Designing a minibinder for ribosome-binding factor A

How does a small helical protein hold on to a surface that mixes positively charged side chains with nonpolar ones? Charged groups are costly to take out of water unless they find partners, while nonpolar groups are best covered closely. This is the problem posed by a largely helical site on ribosome-binding factor A from Clostridia.

The target sequence is: MTRRSDRIGDEIRRILAEALQRKLNDPRFHGIVSLTDVVVSPDLSTARVFYSVYGDDEKSEDVRQAFVKAAPFLRHTLSDKLRTRRIPRLIFKEDYSMKEGEKMDALIRRIQEESSQTRSGESEAL

The starting binder, 66 residues long, is: SPLERELIRTRRAGMRAAERGDVPGANRALLVTYALMKQLDSAEVVRLADDLFDAYMDAKERARRQ

Backbone model:
Amino acid sequence: MTRRSDRIGDEIRRILAEALQRKLNDPRFHGIVSLTDVVVSPDLSTARVFYSVYGDDEKSEDVRQAFVKAAPFLRHTLSDKLRTRRIPRLIFKEDYSMKEGEKMDALIRRIQEESSQTRSGESEAL
Amino acid sequence: SPLERELIRTRRAGMRAAERGDVPGANRALLVTYALMKQLDSAEVVRLADDLFDAYMDAKERARRQ
């Protein structure tokens, strides 16, 4: 059974994903940002919007700043589509789990590559 | 700065419009505020926009009840 705030969170995620594609002209969002979750407080005062950024840490900071400036406009967009008594203030948080997995995968590949090169080099030296 | 002065005037006009129940006027002030924010780099600007939005929503709710 889904709480009312959970259903509102899902609707907010959908509305904001569309707005990022269609209403924001900031190129920092296109193709490199995904919304991963929206968690709405029970009293509907705040919504924590989690996003992931494809790319390096510099792009992550650019995206964070873009969200800070866009937050009031995005909140206004919600007011056109939500029928709730309150429209929550938006707090954007980066979800780093995808980047942590990518860093671990890259490290594993480097260890495997170094092991193969070390093994080959040792054979040739002999 | 000229943009900061325009923001202050816009916010004041928007708050007055919301207080008197002029919902379209408050909405226009919000739209101008969002445009000015693109050229300003201040966390205070975000807070001012959120405050004006709250006033606008309150005015909308009062108009709905009438």

None of these binders has been made or tested; all structures and binding effects are computed predictions. Each trial makes replacements in the running best, which at first is the starting binder.

1. Do Ala49 to Lys and Asp50 to Glu tend to improve or spoil predicted binding? They tend to spoil it, and are dropped. In the binder's third helix, Ala49 rests against target Pro72, while Asp50 forms salt bridges with target Arg75 and Arg89. The variant has no reliable pose, so any explanation is an inference: lysine may crowd the proline, and glutamate, though still acidic, may reach too far.

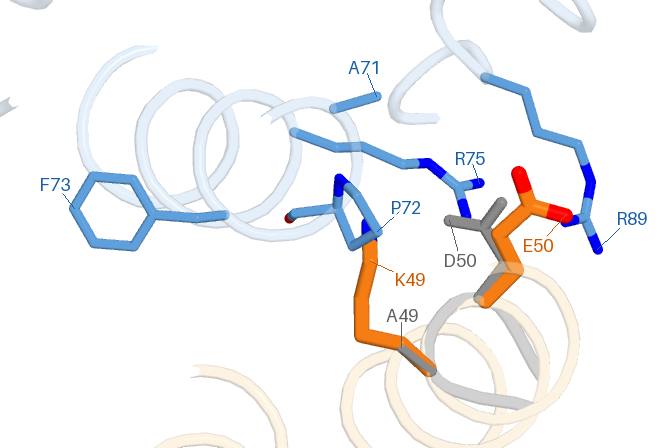
Ala49 to Lys and Asp50 to Glu are laid onto the earlier pose near target Pro72, Arg75 and Arg89, with old side chains gray, new ones orange and target residues blue. These views use one predicted model apiece and draw its polar contacts as dashes; some don't hold up in repeat predictions, and the text doesn't count them.

2. Would Val46 to Asn with Asp50 to Trp tighten or loosen the modelled grip? Loosen it, so the starting binder stays. Val46, also in the binder's third helix, makes nonpolar contact with target Val68 and Pro72. The variant cannot be placed with confidence, but a polar amide probably suits that patch poorly, and tryptophan cannot replace the aspartate's salt bridges.

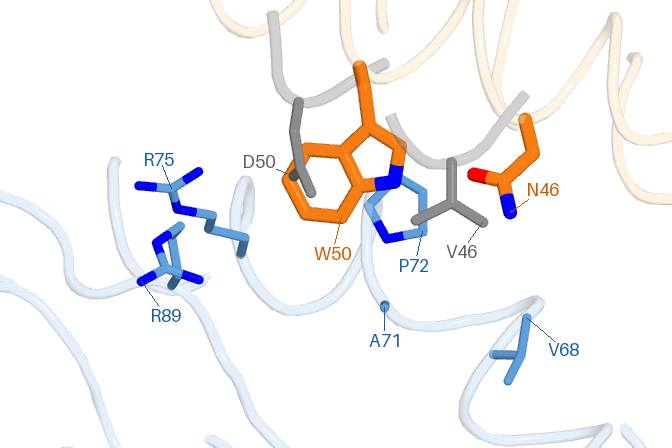
Val46 to Asn and Asp50 to Trp are shown with target Val68, Pro72, Arg75 and Arg89.

3. Is it true that Lys38 to Val with Asp50 to Arg would impair recognition? True, recognition is predicted to suffer, and neither is kept. Lys38, in a binder loop, only grazes target Lys69. The new contacts are uncertain, but placing a positive charge where the binder had paired with two arginines seems the likelier cause.

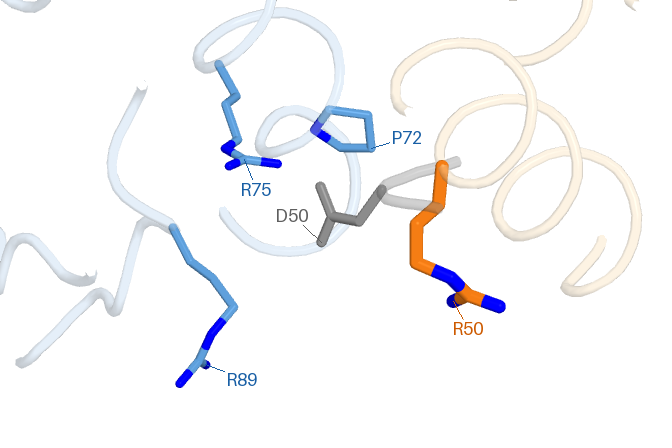
Asp50 to Arg is shown with target Pro72, Arg75 and Arg89.

4. Could Glu44 to Arg give the binder a tighter hold? No, the computed hold is looser, and the glutamate stays. This third-helix residue has no lasting contact with the target, and the variant has no dependable pose, so contacts do not explain the result. Making the binder more positive near a basic site may be unfavorable.

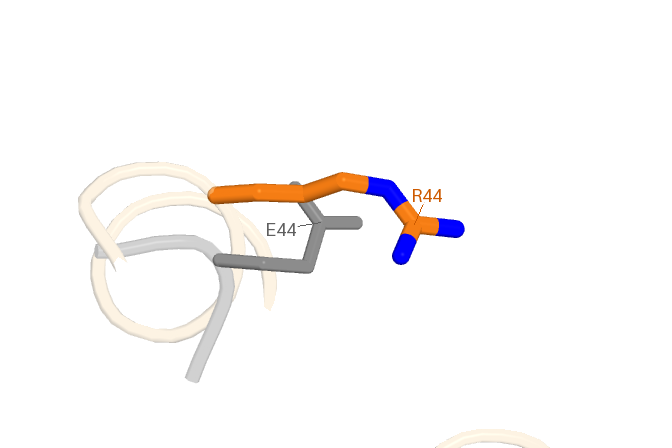
Glu44 to Arg is shown with no target residue close enough to be drawn.

5. Do Tyr34 to Glu and Tyr56 to Trp push the predicted affinity up or down? Up, and both enter the running best. In the binder's second helix, Tyr34 lay against target Pro72, Phe73 and His76; glutamate keeps the proline contact and the tyrosine's hydrogen bond to the histidine. In the third helix, Trp56 presses on target His76, which Tyr56 only brushed. Binder Glu61 also gains contact with target Arg85, while binder Asn27 loses its hydrogen bond to the histidine and binder Val46 and Ala49 leave the proline. An acid and a broader ring may suit the histidine well, but their contributions cannot be separated here.

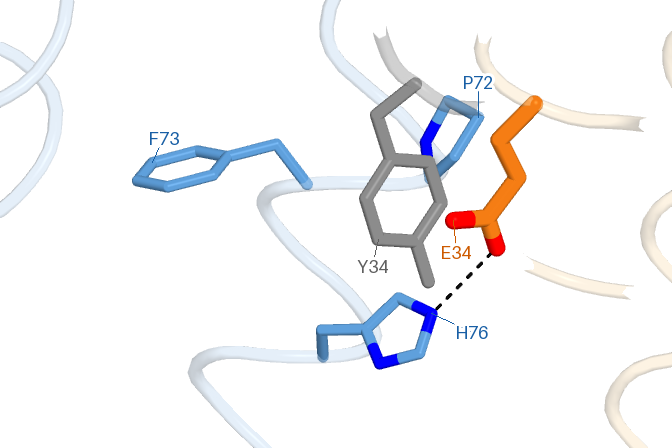
Tyr34 to Glu is shown with target Pro72, Phe73 and His76.

6. Is binding expected to be improved or spoiled by Glu34 to Tyr with Lys38 to Asp? Spoiled, so the running best is unchanged. The pair removes the acid that hydrogen-bonds to target His76 and puts one in the loop near target Lys69. No trustworthy pose emerges; any attraction to the lysine apparently fails to make the exchange worthwhile.

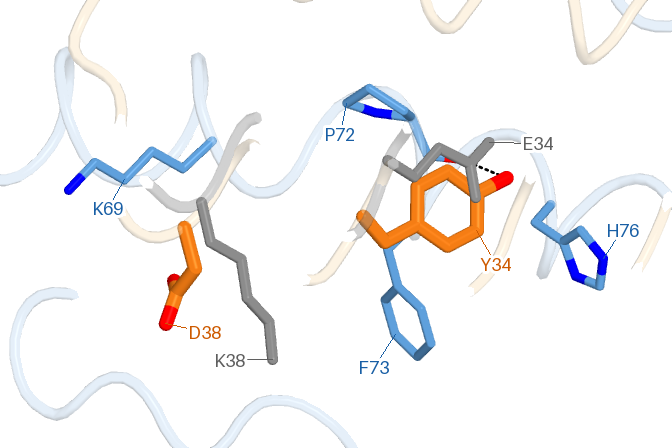
Glu34 to Tyr and Lys38 to Asp are shown with target Lys69, Pro72, Phe73 and His76.

7. Would Leu30 to Ser with Asp54 to Tyr tighten or loosen the grip? Loosen it greatly, by prediction, and both are discarded. Leu30, in the binder's second helix, leans on target His76, and Asp54, in the third, forms salt bridges with target Arg75 and Arg89. The variant's placement is unsure, but serine offers less nonpolar cover and tyrosine has no charge, so either could contribute.

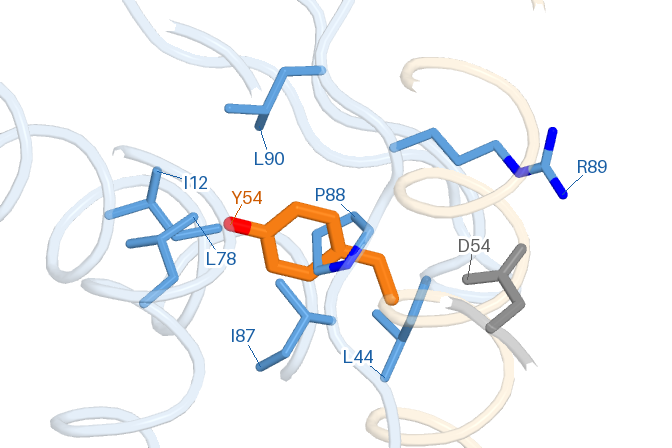
Asp54 to Tyr is laid onto the earlier pose near target Leu78, Ile87, Pro88, Arg89 and Leu90.

8. Is it true that Glu34 to Leu with Asp51 to Leu would impair recognition? True, computed recognition is poorer, and the pair is set aside. Binder Glu34 hydrogen-bonds to target His76, and Asp51, in the binder's third helix, pairs with target Arg89. Leucine can do neither job, which plausibly explains the loss, although there is no reliable pose to inspect.

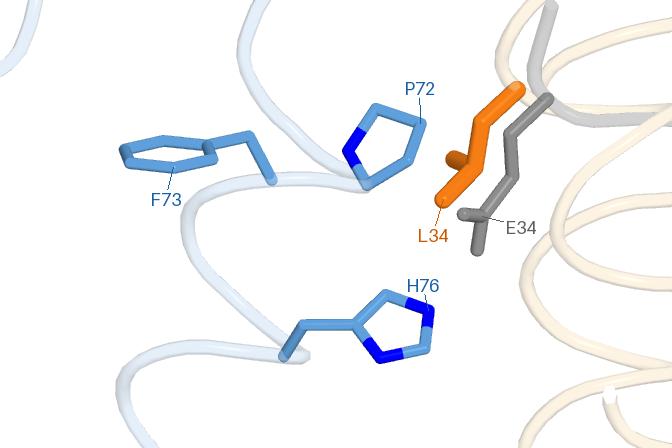
Glu34 to Leu is laid onto the earlier pose near target Pro72, Phe73 and His76.

9. Could Asp50 to Glu with Asp54 to Arg give a tighter hold? No, the predicted hold is far looser, and both aspartates stay. Each pairs with target Arg75 in the running best, and binder Asp54 also pairs with target Arg89. The new arrangement is uncertain, but an arginine facing these residues would probably turn attraction into repulsion.

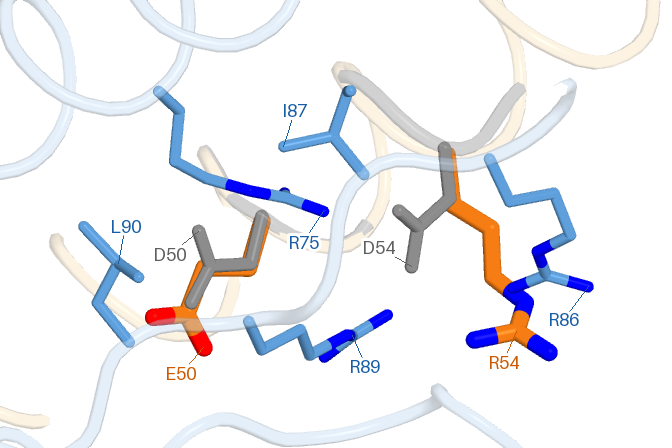
Asp50 to Glu and Asp54 to Arg are laid onto the earlier pose near target Arg75, Arg86 and Arg89.

10. Does Leu31 to His move the computed affinity up or down? Up, and the histidine is carried forward. Neither side chain at this second-helix position touches the target consistently. The gain belongs to this single replacement, but the contacts do not explain it.

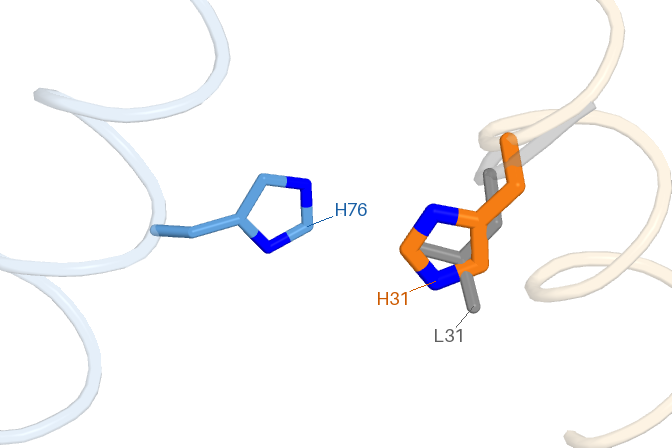
Leu31 to His is shown with target His76.

11. Do His31 to Asn and Asp51 to Glu tend to improve or spoil modelled binding? They spoil it badly, and are dropped. Binder His31 has no stable partner on the target, whereas binder Asp51 forms a salt bridge with target Arg89. The variant finds no convincing pose. A longer acid may fit the bridge poorly, but losing the histidine that just helped could matter as much.

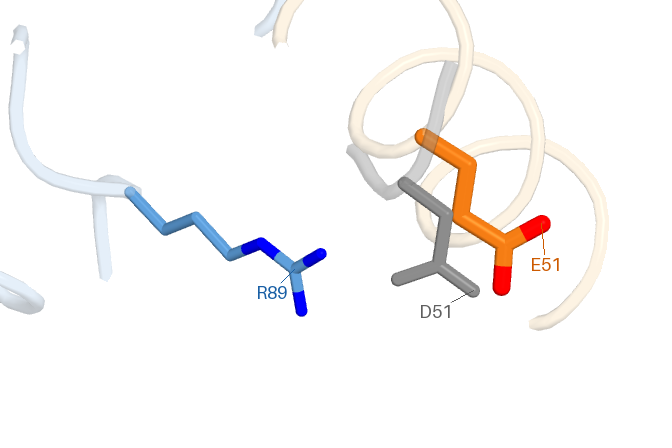
Asp51 to Glu is shown with target Arg89.

12. Would Thr33 to Tyr with Lys38 to Phe tighten or loosen the predicted grip? Tighten it, and both join the running best. Binder Lys38 by now has a backbone hydrogen bond with target Lys69; phenylalanine instead settles against target Val68, Lys69 and Pro72. Its ring plausibly suits those nonpolar groups, including the lysine's carbon chain, and it removes a positive charge. Position 33, in the binder's second helix, makes no steady contact before or after, yet may share in the gain.

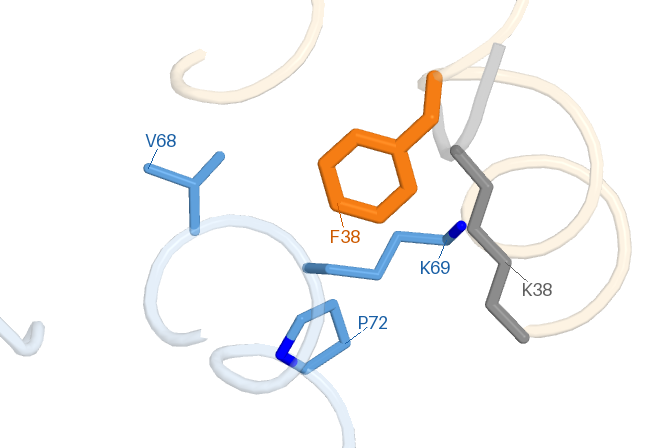
Lys38 to Phe is shown with target Val68, Lys69 and Pro72.

13. Is it true that Phe53 to Ser with Arg65 to Tyr would impair recognition? True, the predicted damage is large, and neither is kept. Both lie in the binder's third helix, where Phe53 nestles among target Arg75, His76 and Ile87, and Arg65 sits near the like charge of target Arg85. The variant's contacts are unknown, but losing the ring probably outweighs any relief from repulsion.

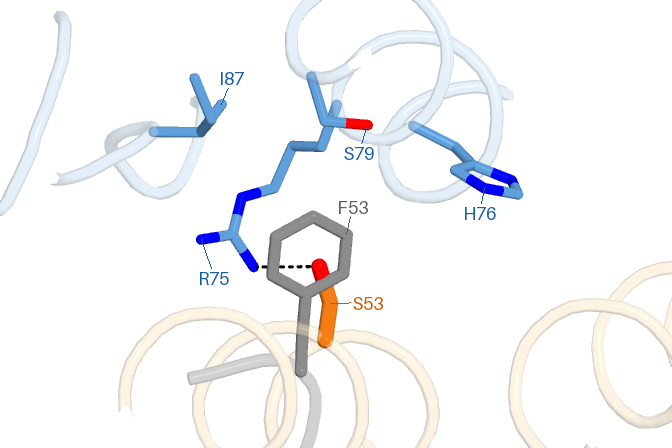
Phe53 to Ser is shown with target Arg75, His76, Ser79 and Ile87.

14. Could Asp41 to Asn with Asp50 to Glu strengthen the hold? No, the modelled hold is much looser, and the running best stands. Asp41, in the binder's loop, has no regular contact at this stage, while binder Asp50 pairs with target Arg75 and lies against target Arg89. Without a dependable pose, both the lost charge and the lengthened acid remain possible causes.

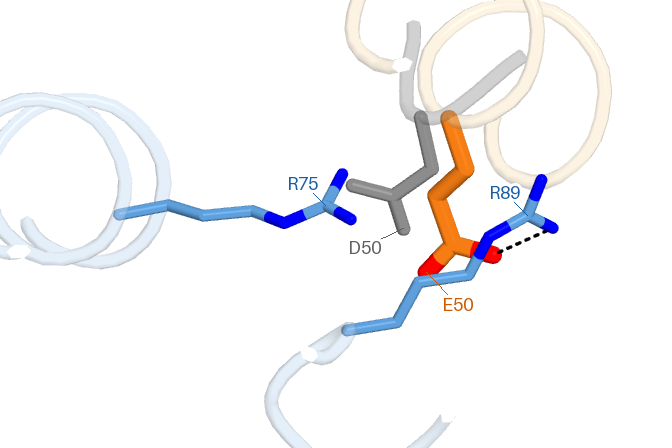
Asp50 to Glu is shown with target Arg75 and Arg89.

15. Do Pro24 to Ala and Asp50 to Glu send the expected affinity up or down? Far down, so neither is retained. Pro24, in the binder's second helix, makes no persistent target contact, and the variant again cannot be placed reliably. Glutamate at binder position 50 has now lost alongside four different replacements. This suggests that the target's arginines favor aspartate's shorter reach, though the change is never tried alone.

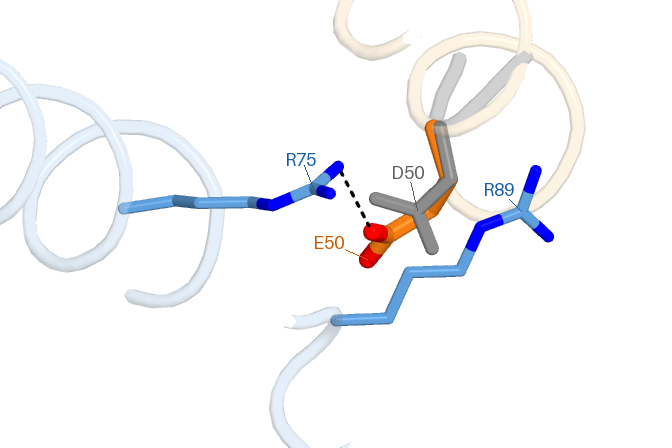
Asp50 to Glu is drawn beside target Arg75 and Arg89.

16. Do Arg11 to Leu and Asn27 to Glu tend to improve or spoil computed binding? They tend to improve it, and both are carried forward. Position 11, in the binder's first helix, has no steady target contact either way. In the second helix, Glu27 touches and hydrogen-bonds to target His76, where Asn27 had lost its hold. The pose also shifts: binder Tyr33 hydrogen-bonds to the backbone of target Lys69 and meets target Pro72, binder Glu34 moves from that proline to target Phe73, and binder Phe38 leaves target Val68 and Pro72. Another acid at the histidine is a plausible benefit, but the paired replacement and the shift prevent assigning credit.

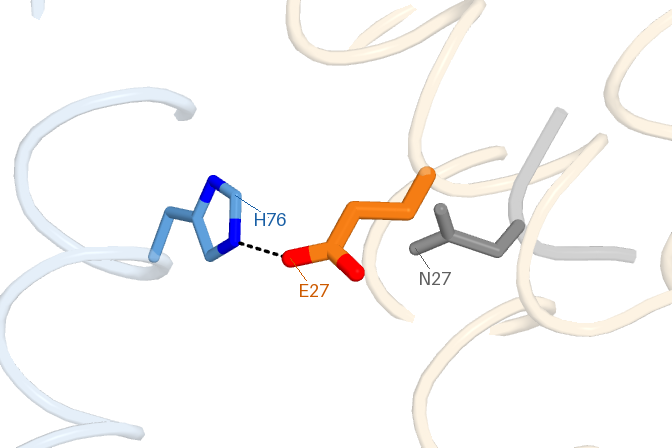
Asn27 to Glu is shown with target His76.

17. Would Glu34 to Ser with Phe38 to Leu tighten or loosen the grip? Loosen it sharply, in the prediction, and both are rejected. Serine still touches target Phe73 but loses the glutamate's contact and hydrogen bond with target His76. Binder Phe38 lay among target Leu24, Arg28, Ala66, Lys69 and Ala70, whereas leucine meets only target Asp26. Binder Glu27 also stops resting against the histidine, and binder Val46 trades target Lys69 for Pro72. Both new side chains may be too small for their sites.

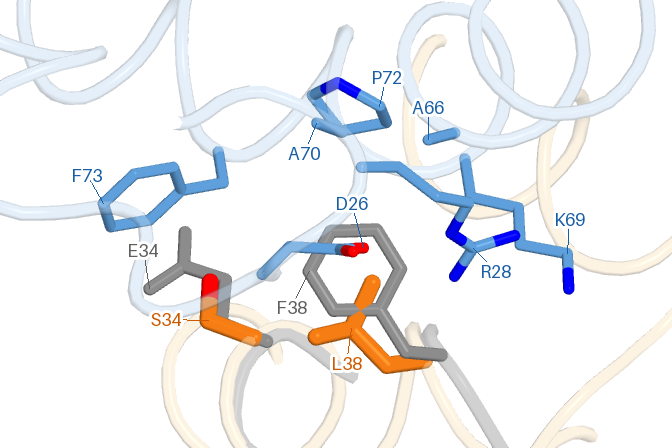
Glu34 to Ser and Phe38 to Leu are shown with target Asp26, Arg28, Ala66, Lys69, Ala70 and Phe73.

18. Is it true that Trp56 to Gln would impair recognition? True, predicted recognition is far poorer, and the tryptophan stays. Its ring lies against target His76, while glutamine makes no lasting target contact. This replacement comes alone, so the loss traces to binder position 56, probably because the histidine favors cover from a broad aromatic surface.

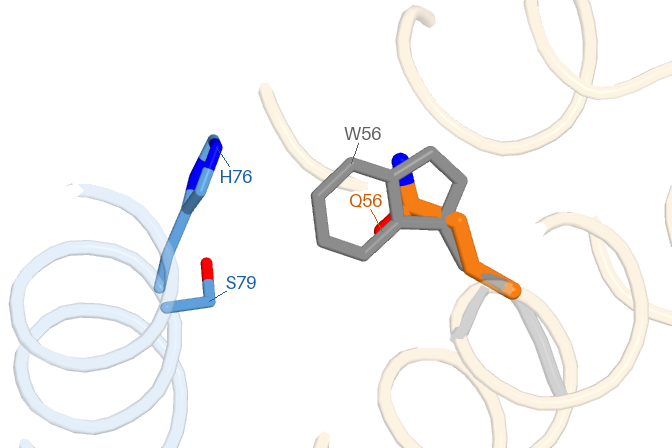
Trp56 to Gln is shown with target His76 and Ser79.

The best design overall comes from trial 16. It carries Arg11 to Leu, Asn27 to Glu, Leu31 to His, Thr33 to Tyr, Tyr34 to Glu, Lys38 to Phe and Tyr56 to Trp. It is predicted to bind far better than the start, and its interface is modelled with confidence.

Its sequence is: SPLERELIRTLRAGMRAAERGDVPGAERALHVYEALMFQLDSAEVVRLADDLFDAWMDAKERARRQ

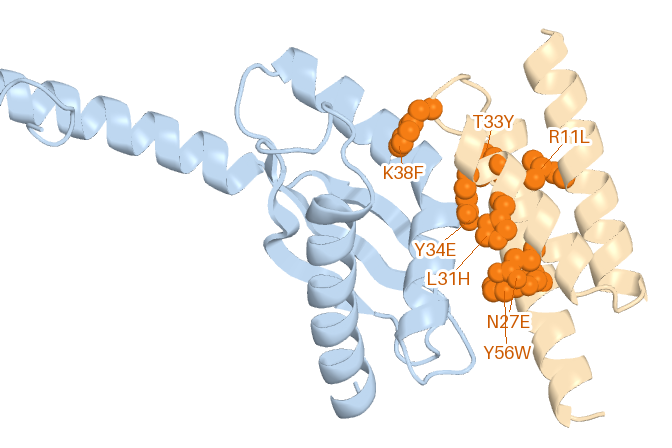
The whole final complex shows the target in pale blue and the binder in pale orange, with side chains that differ from the start as orange spheres.

Against this target, the predictions favor short acids facing its Arg75 and Arg89, supplied by binder Asp50, Asp51 and Asp54. Around target His76 they favor hydrogen-bonding glutamates at binder positions 27 and 34, together with the rings of binder Phe53 and Trp56. Near target Lys69 they favor the aromatic side chains of binder Tyr33 and Phe38, with binder Val46 and Ala49 giving compact nonpolar cover to target Val68 and Pro72. Binder His31 is favored too, for reasons the contacts do not reveal.

The evidence is cleanest for binder His31, Glu44 and Trp56, since the other preferences rest on paired replacements. The predictions argue against adding positive charge in or near the binder's acidic cluster, lengthening or removing its aspartates, giving up Glu34, and shrinking the rings at positions 38, 53 and 56.